The target is a cytochrome c domain-containing protein from Rhodothalassium salexigens, possibly a single domain of it. The site combines helical segments with neighbouring loops, and the binder is a 118-residue nanobody.

Target sequence: MKPRIMTTGLGLAAMIMAAMAGQDGLADARMTDQGGPVRAPETTFRQICTACHAERMAPDDMHARRTMAAPPMNLMSTLIRRKLGNDRQAFVDHVTGFTLAPTADRALAMPRAIRRFGLMPPIQEIDPTLTEADIEAVANWLYDHYDYEAERGALRDHERDHHRP

Starting nanobody: QVQLVETGGGLVQPGGSLKLSCAASGSISNFFLMGWYRQAPGKQRELVATMILDRVIYSEDSVKGRFTISRDNAKNTVYLQMNSLKPEDTAVYYCNALRMRLINIKYWGQGTQVTVSS

A model of the two together, with the target as the first chain:
Amino acid sequence: MKPRIMTTGLGLAAMIMAAMAGQDGLADARMTDQGGPVRAPETTFRQICTACHAERMAPDDMHARRTMAAPPMNLMSTLIRRKLGNDRQAFVDHVTGFTLAPTADRALAMPRAIRRFGLMPPIQEIDPTLTEADIEAVANWLYDHYDYEAERGALRDHERDHHRP
Amino acid sequence: QVQLVETGGGLVQPGGSLKLSCAASGSISNFFLMGWYRQAPGKQRELVATMILDRVIYSEDSVKGRFTISRDNAKNTVYLQMNSLKPEDTAVYYCNALRMRLINIKYWGQGTQVTVSS
């Protein structure tokens, strides 16, 4: 059994884990049976996911909209929740599985988005130290991070703007 | 077709420096994920560093603080600055690019040998 905290640098590592644990979410500071702490999911989101996915669509910044590398995460998360019946476990399972092994037939994005942005790479090609438990924690954090009812309104407004005469 | 060609490898003493270059035959502004990999004899190829756009995403623990990935889009080139070289850095170094706007198109260079020995 590994030490619960890989902490020969216990003072420093504890400080790091405490800082991560203070961020929020279901997975903060939780230990797993997989031999180490799960990375703080908000930190993973901000360091890894936002390299391509804006946290929120920039409604009036046309340069950002033309140059973005991936769909904004507020709209993508909301679309996925809507398509999966707003079920946490279905959302977490899909996001975790797709992020680890993306394929076009498993993507829930609109076909237009796939043509524009392509298929994201498996996340471990970006950072090979990320575990399935780490990604599962991010998926749970994403589910809680966005206010689904408010974001459903933003998604409907976005869809109406594309249909305006 | 995009081709990647690595240069800048060679024989160097421990503590020395090398700067690897990866020249692309096409614009790398269409590539969002750039990386350097290395493969020592008898070992699996391992990821050394990655960047997305202008953001460095990953550096392998044994090279942090010593190796720096960067890009120059005007020259269609990705670099790996390698400082404080150690014998365990001896490997063939490969440049990699993933075009994220199209399905899983990966491009690899042929590699450049780096040998660190006295």

All structures and effects here come from computation, not from experiment. Numbering runs sequentially along each chain and follows no antibody scheme. Mutations are always in the binder, and each design is built from and compared with the reference, the best design so far.

Is the L33K/T50S/R55K/R101G design predicted to bind more strongly or more weakly?

Prediction: Much more weakly. In the reference, binder L33 and T50 hold target I126 through packing and a backbone hydrogen bond, while binder R55 hydrogen-bonds to target T50. The mutant cannot be placed reliably. A charge beside the nonpolar I126 may be unwelcome, but no mutation is tested alone.

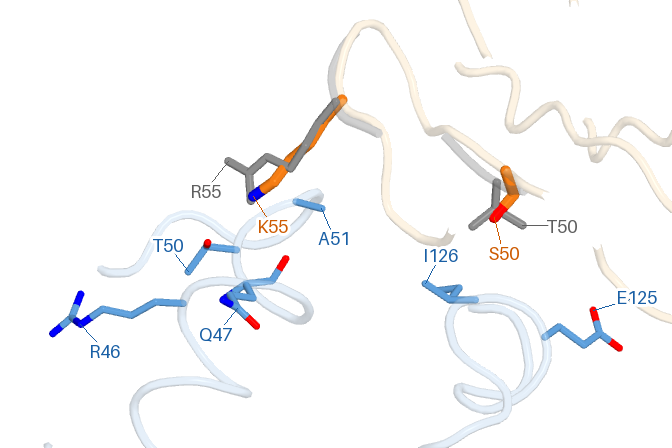
R55K and T50S overlaid on the reference pose near target T50 and I126, with old side chains gray, new ones orange and target residues blue. In every panel, a dashed line is a polar contact in that particular model; only those that persist from model to model count as bonds in the text.

Can F32Y/I57S/Y58L/L98V be regarded as beneficial for engaging the target?

Prediction: No, it is highly detrimental, and the binding geometry becomes uncertain. Binder I57, Y58 and L98 normally rest against target I126, D127/P128 and P121, respectively. Shrinking all three plausibly removes too much packing surface.

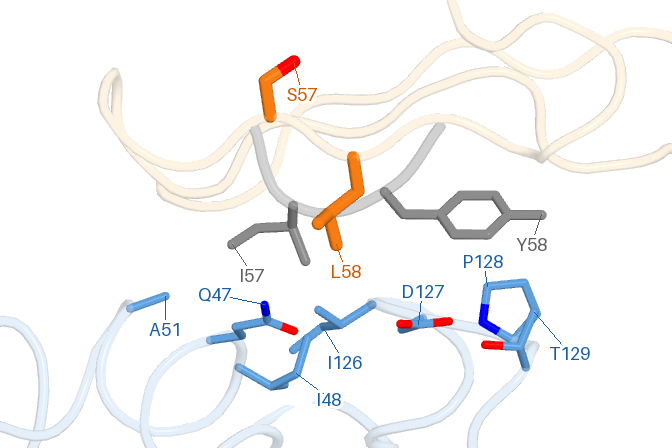
Y58L and I57S on the reference pose, near target I126, D127 and P128.

If F32L were made, would binding suffer?

Prediction: No, binding should improve. F32, in the binder's CDR1, has no stable partner, whereas leucine settles against target C52. The branched side chain may fit this nonpolar spot more readily. This design becomes the reference.

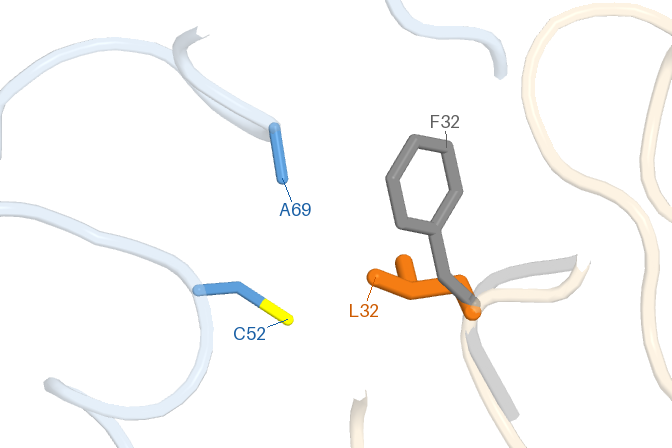
F32L beside target C52 and A69.

Is L32I/I52L/R55Q/I57L expected to increase affinity?

Prediction: No, a large decrease is expected. The reference's R55 hydrogen-bonds to target T50 and the backbone of R46 and Q47. Glutamine, shorter and neutral, may not sustain that network. Without a dependable model of the complex, its effect cannot be separated from the three changes in branching.

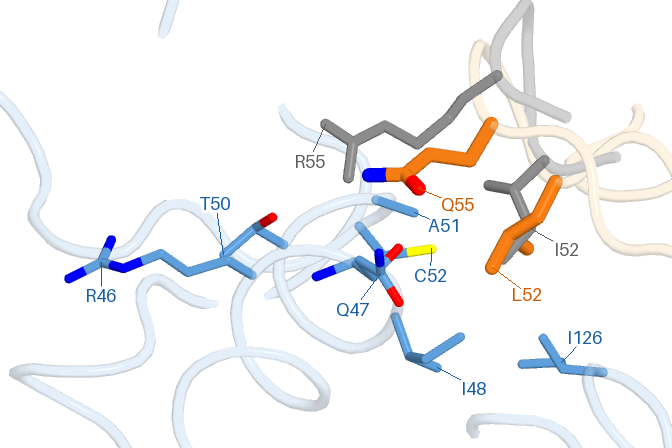
R55Q and I52L on the reference pose, near target R46, Q47, T50 and C52.

Might the I52T/L53M/R55K/R101K design bind more poorly?

Prediction: Yes, far poorer binding is expected, and no clear pose emerges. Binder I52 ordinarily lies against target A51, C52 and I126, a nonpolar patch that threonine probably suits less well. Lysine at 55 also lacks arginine's broad array of hydrogen-bond donors.

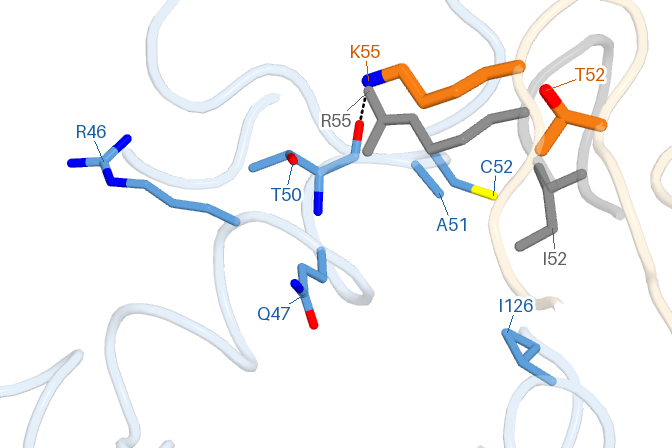
R55K and I52T with target T50, A51, C52 and I126.

What happens to affinity when Y58T is introduced?

Prediction: Affinity falls sharply. Binder Y58 lies along target D127, P128 and T129, while threonine only grazes I126 and D127. Binder L33 also loses target P121. A small side chain seems unable to cover this loop as the ring does.

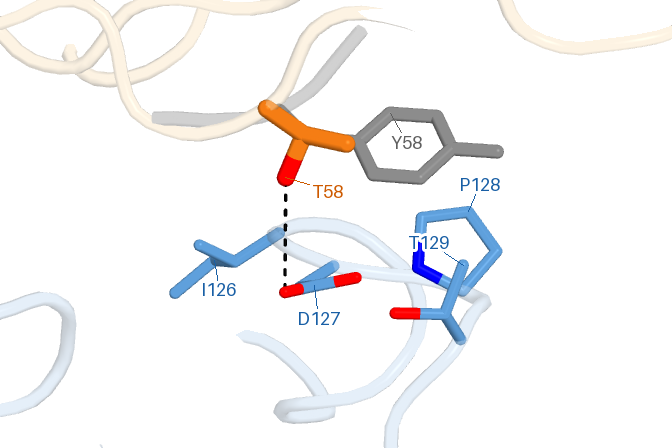
Y58T beside target I126 to T129.

Stronger or weaker: which describes the modelled binding of L32Y/T50L/R55L/Y58F?

Prediction: Far weaker, with no trustworthy placement on the target. Leucine side chains cannot make the hydrogen bonds of binder T50 and R55, a likely cost. Whether phenylalanine alone could serve at 58 remains open.

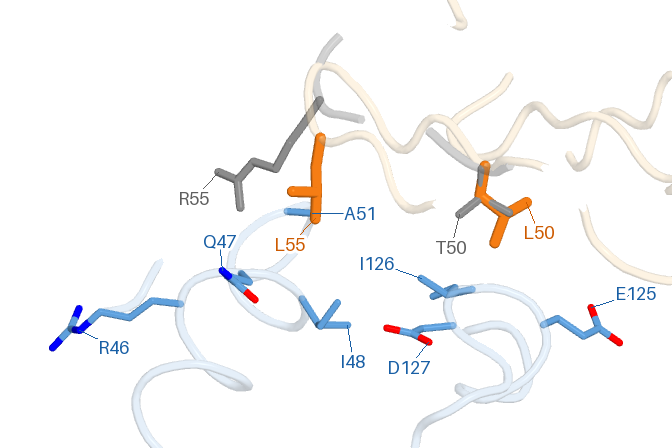
R55L and T50L on the reference pose, near target R46, Q47 and I126.

Does N30D/L32F/M100R/L102I benefit engagement of the target?

Prediction: No, it is detrimental. Binder residue 100 trades packing on target M120 for packing and backbone hydrogen bonds at A69 and F117. Binder F32 touches target C52 and P121, binder I102 reaches target R115, and position 30 stays out of steady contact. These added contacts do not explain the decline, though the design does undo the helpful F32L.

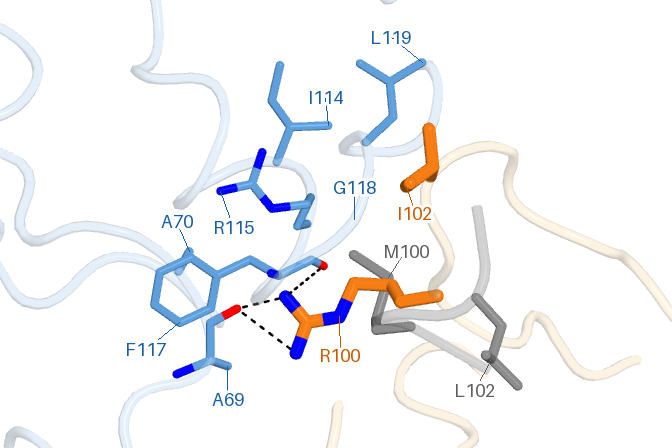
M100R and L102I near target A69, R115 and F117.

Would binding suffer if Y58R were made?

Prediction: Yes, it should suffer. Of tyrosine's three target partners, arginine keeps only T129. Binder L33 and I52 also lose target P121 and C52, respectively. Length alone appears to be no substitute for an aromatic ring against proline.

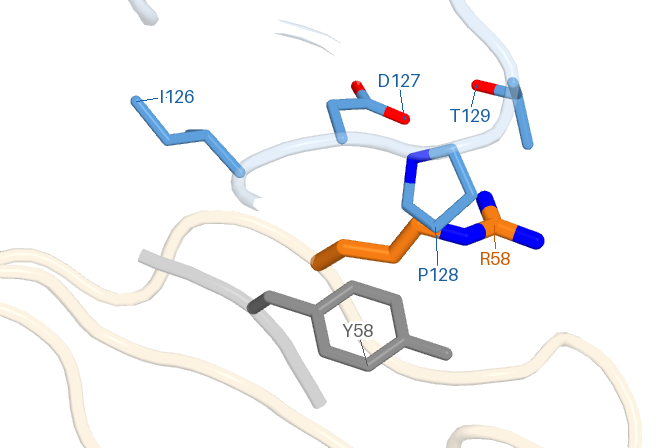
Y58R beside target D127, P128 and T129.

Should I52L/M100R/R101G/I105T raise affinity?

Prediction: Yes, an increase is expected. Binder L52 retains target A51, C52 and I126. In CDR3, R100 leaves target M120 to hydrogen-bond with the A69 backbone and lean on F117. G101 forms a backbone-to-backbone hydrogen bond with target L119, where arginine only brushed G118; glycine's flexibility may allow the closer approach. Position 105 still has no stable partner.

Elsewhere, binder L32 takes over target P121 from L33, while binder L33 and L53 gain target E125 and C52, respectively. No single mutation can take the credit, and all four enter the reference.

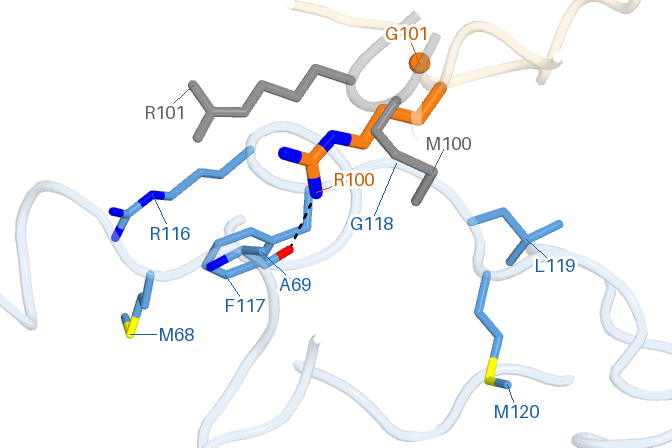
M100R and R101G near target A69, F117 and L119.

How does affinity respond when R99V is introduced?

Prediction: Affinity rises. Neither residue at 99 touches the target steadily, but the binder shifts. Its L33 regains target P121 and its T50 packs against target I126, while its G101 loses the bond to target L119 and its L102 leaves target I114. This mixed exchange offers no clear explanation; valine may act through the shape of CDR3. R99V is carried forward.

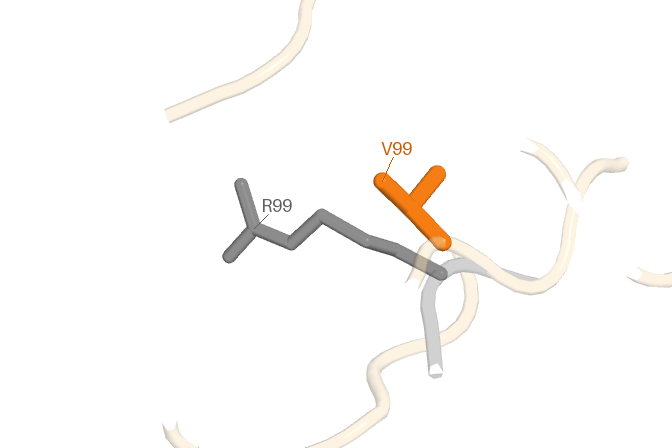
R99V, with the previous binder overlaid on the new pose.

Would L53G/Y58N/I103T/T105I make binding stronger or weaker?

Prediction: Much weaker. Binder position 53 gives up target C52, and position 58 gives up target D127 to T129. The pose moves, costing binder L33 its contacts with target P121 and E125, and binder T50 its hydrogen bond. Positions 103 and 105 have no steady contact either way, so the first two mutations are the likelier causes.

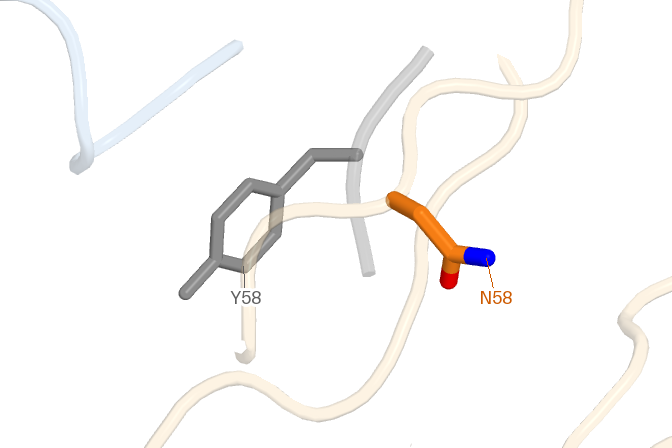
Y58N, with the previous binder overlaid on the new pose.

Can L33W/T50G/L53V/Y58P be considered helpful for binding?

Prediction: No, it is very harmful, and the complex cannot be modelled with confidence. Tryptophan may crowd the space binder L33 occupies among target P121, E125 and I126. Glycine removes the hydroxyl at binder 50, and proline replaces the aromatic ring at 58 while constraining the backbone.

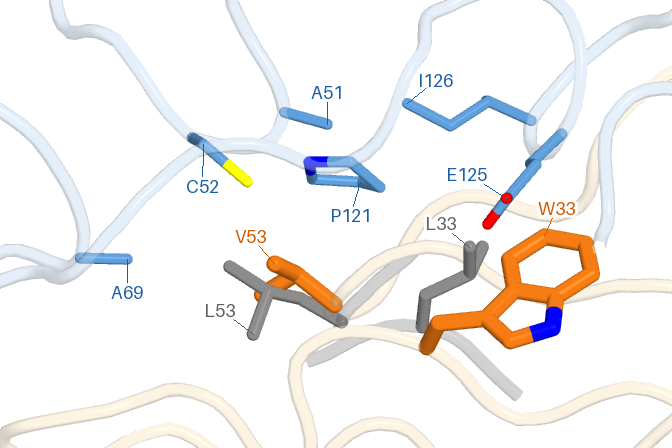
L33W and L53V on the reference pose, near target C52, P121 and I126.

Might L52A/L53R/Y58N/R100K be expected to weaken binding?

Prediction: Yes, greatly. No reliable pose is found, so the new contacts are unknown. The mutations may thin the nonpolar cover on target C52, strip the ring from target P128 and weaken binder R100's hydrogen bonds to target A69 and F117.

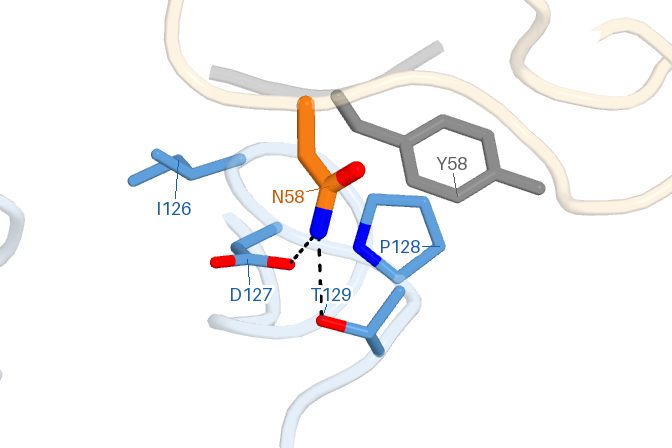
Y58N near target I126 to T129.

What does L53G/R55F/Y58K/R100Q do to affinity?

Prediction: Affinity falls steeply, and the binder's position is unresolved. Both arginines that hydrogen-bond to the target backbone are replaced, along with side chains resting on target C52 and P128. Any of these losses could contribute.

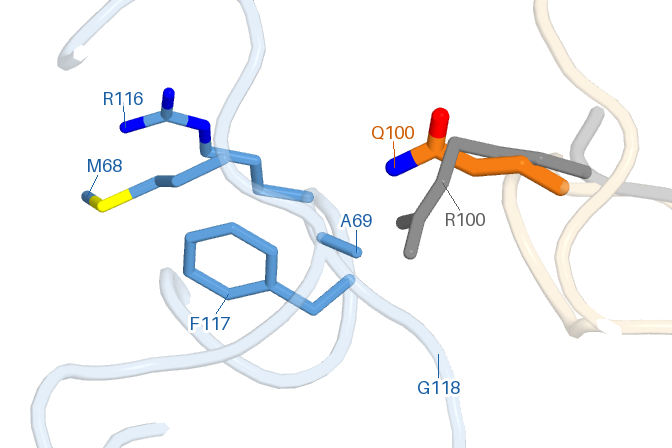
R100Q near target A69 and F117.

The best design overall carries F32L/I52L/R99V/M100R/R101G/I105T. It is predicted to bind far better than the starting nanobody, with moderate confidence in the modelled interface.

Final sequence: QVQLVETGGGLVQPGGSLKLSCAASGSISNFLLMGWYRQAPGKQRELVATMLLDRVIYSEDSVKGRFTISRDNAKNTVYLQMNSLKPEDTAVYYCNALVRGLINTKYWGQGTQVTVSS

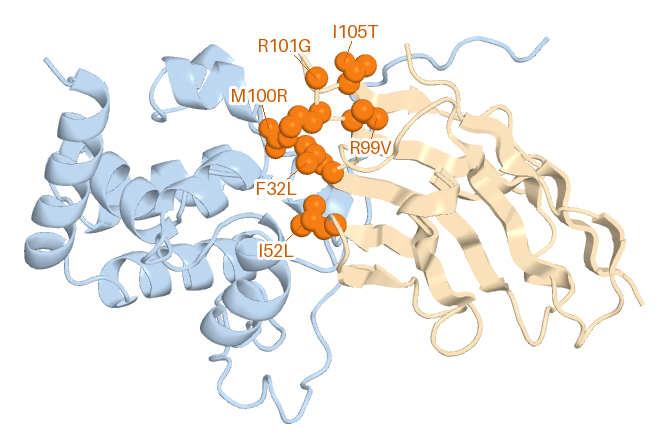
The final complex, with the target pale blue, the binder pale orange and side chains that differ from the start as orange spheres.

What does this target want from a binder?

The predictions favor aliphatic side chains at binder 33, 52, 53, 57 and 98, covering target A51, C52, P121 and I126, and tyrosine at binder 58 along target D127 to T129. Polar contacts surround this packing: binder T50 bonds to the target I126 backbone, R55 to the target helix at R46, Q47 and T50, and R100 to the target backbone at A69 and F117. Binder L47 on target P128, N104 bonded to target F117 and the K106 salt bridge to target E125 are also modelled, though untested by mutation.

Single mutations give the firmest guidance, favoring leucine over phenylalanine at binder 32, valine over arginine at 99, and tyrosine over threonine or arginine at 58. More tentatively, the combined mutations argue against small, polar or charged side chains on the nonpolar patch, and against replacing the binder's hydrogen-bonding T50, R55 and R100.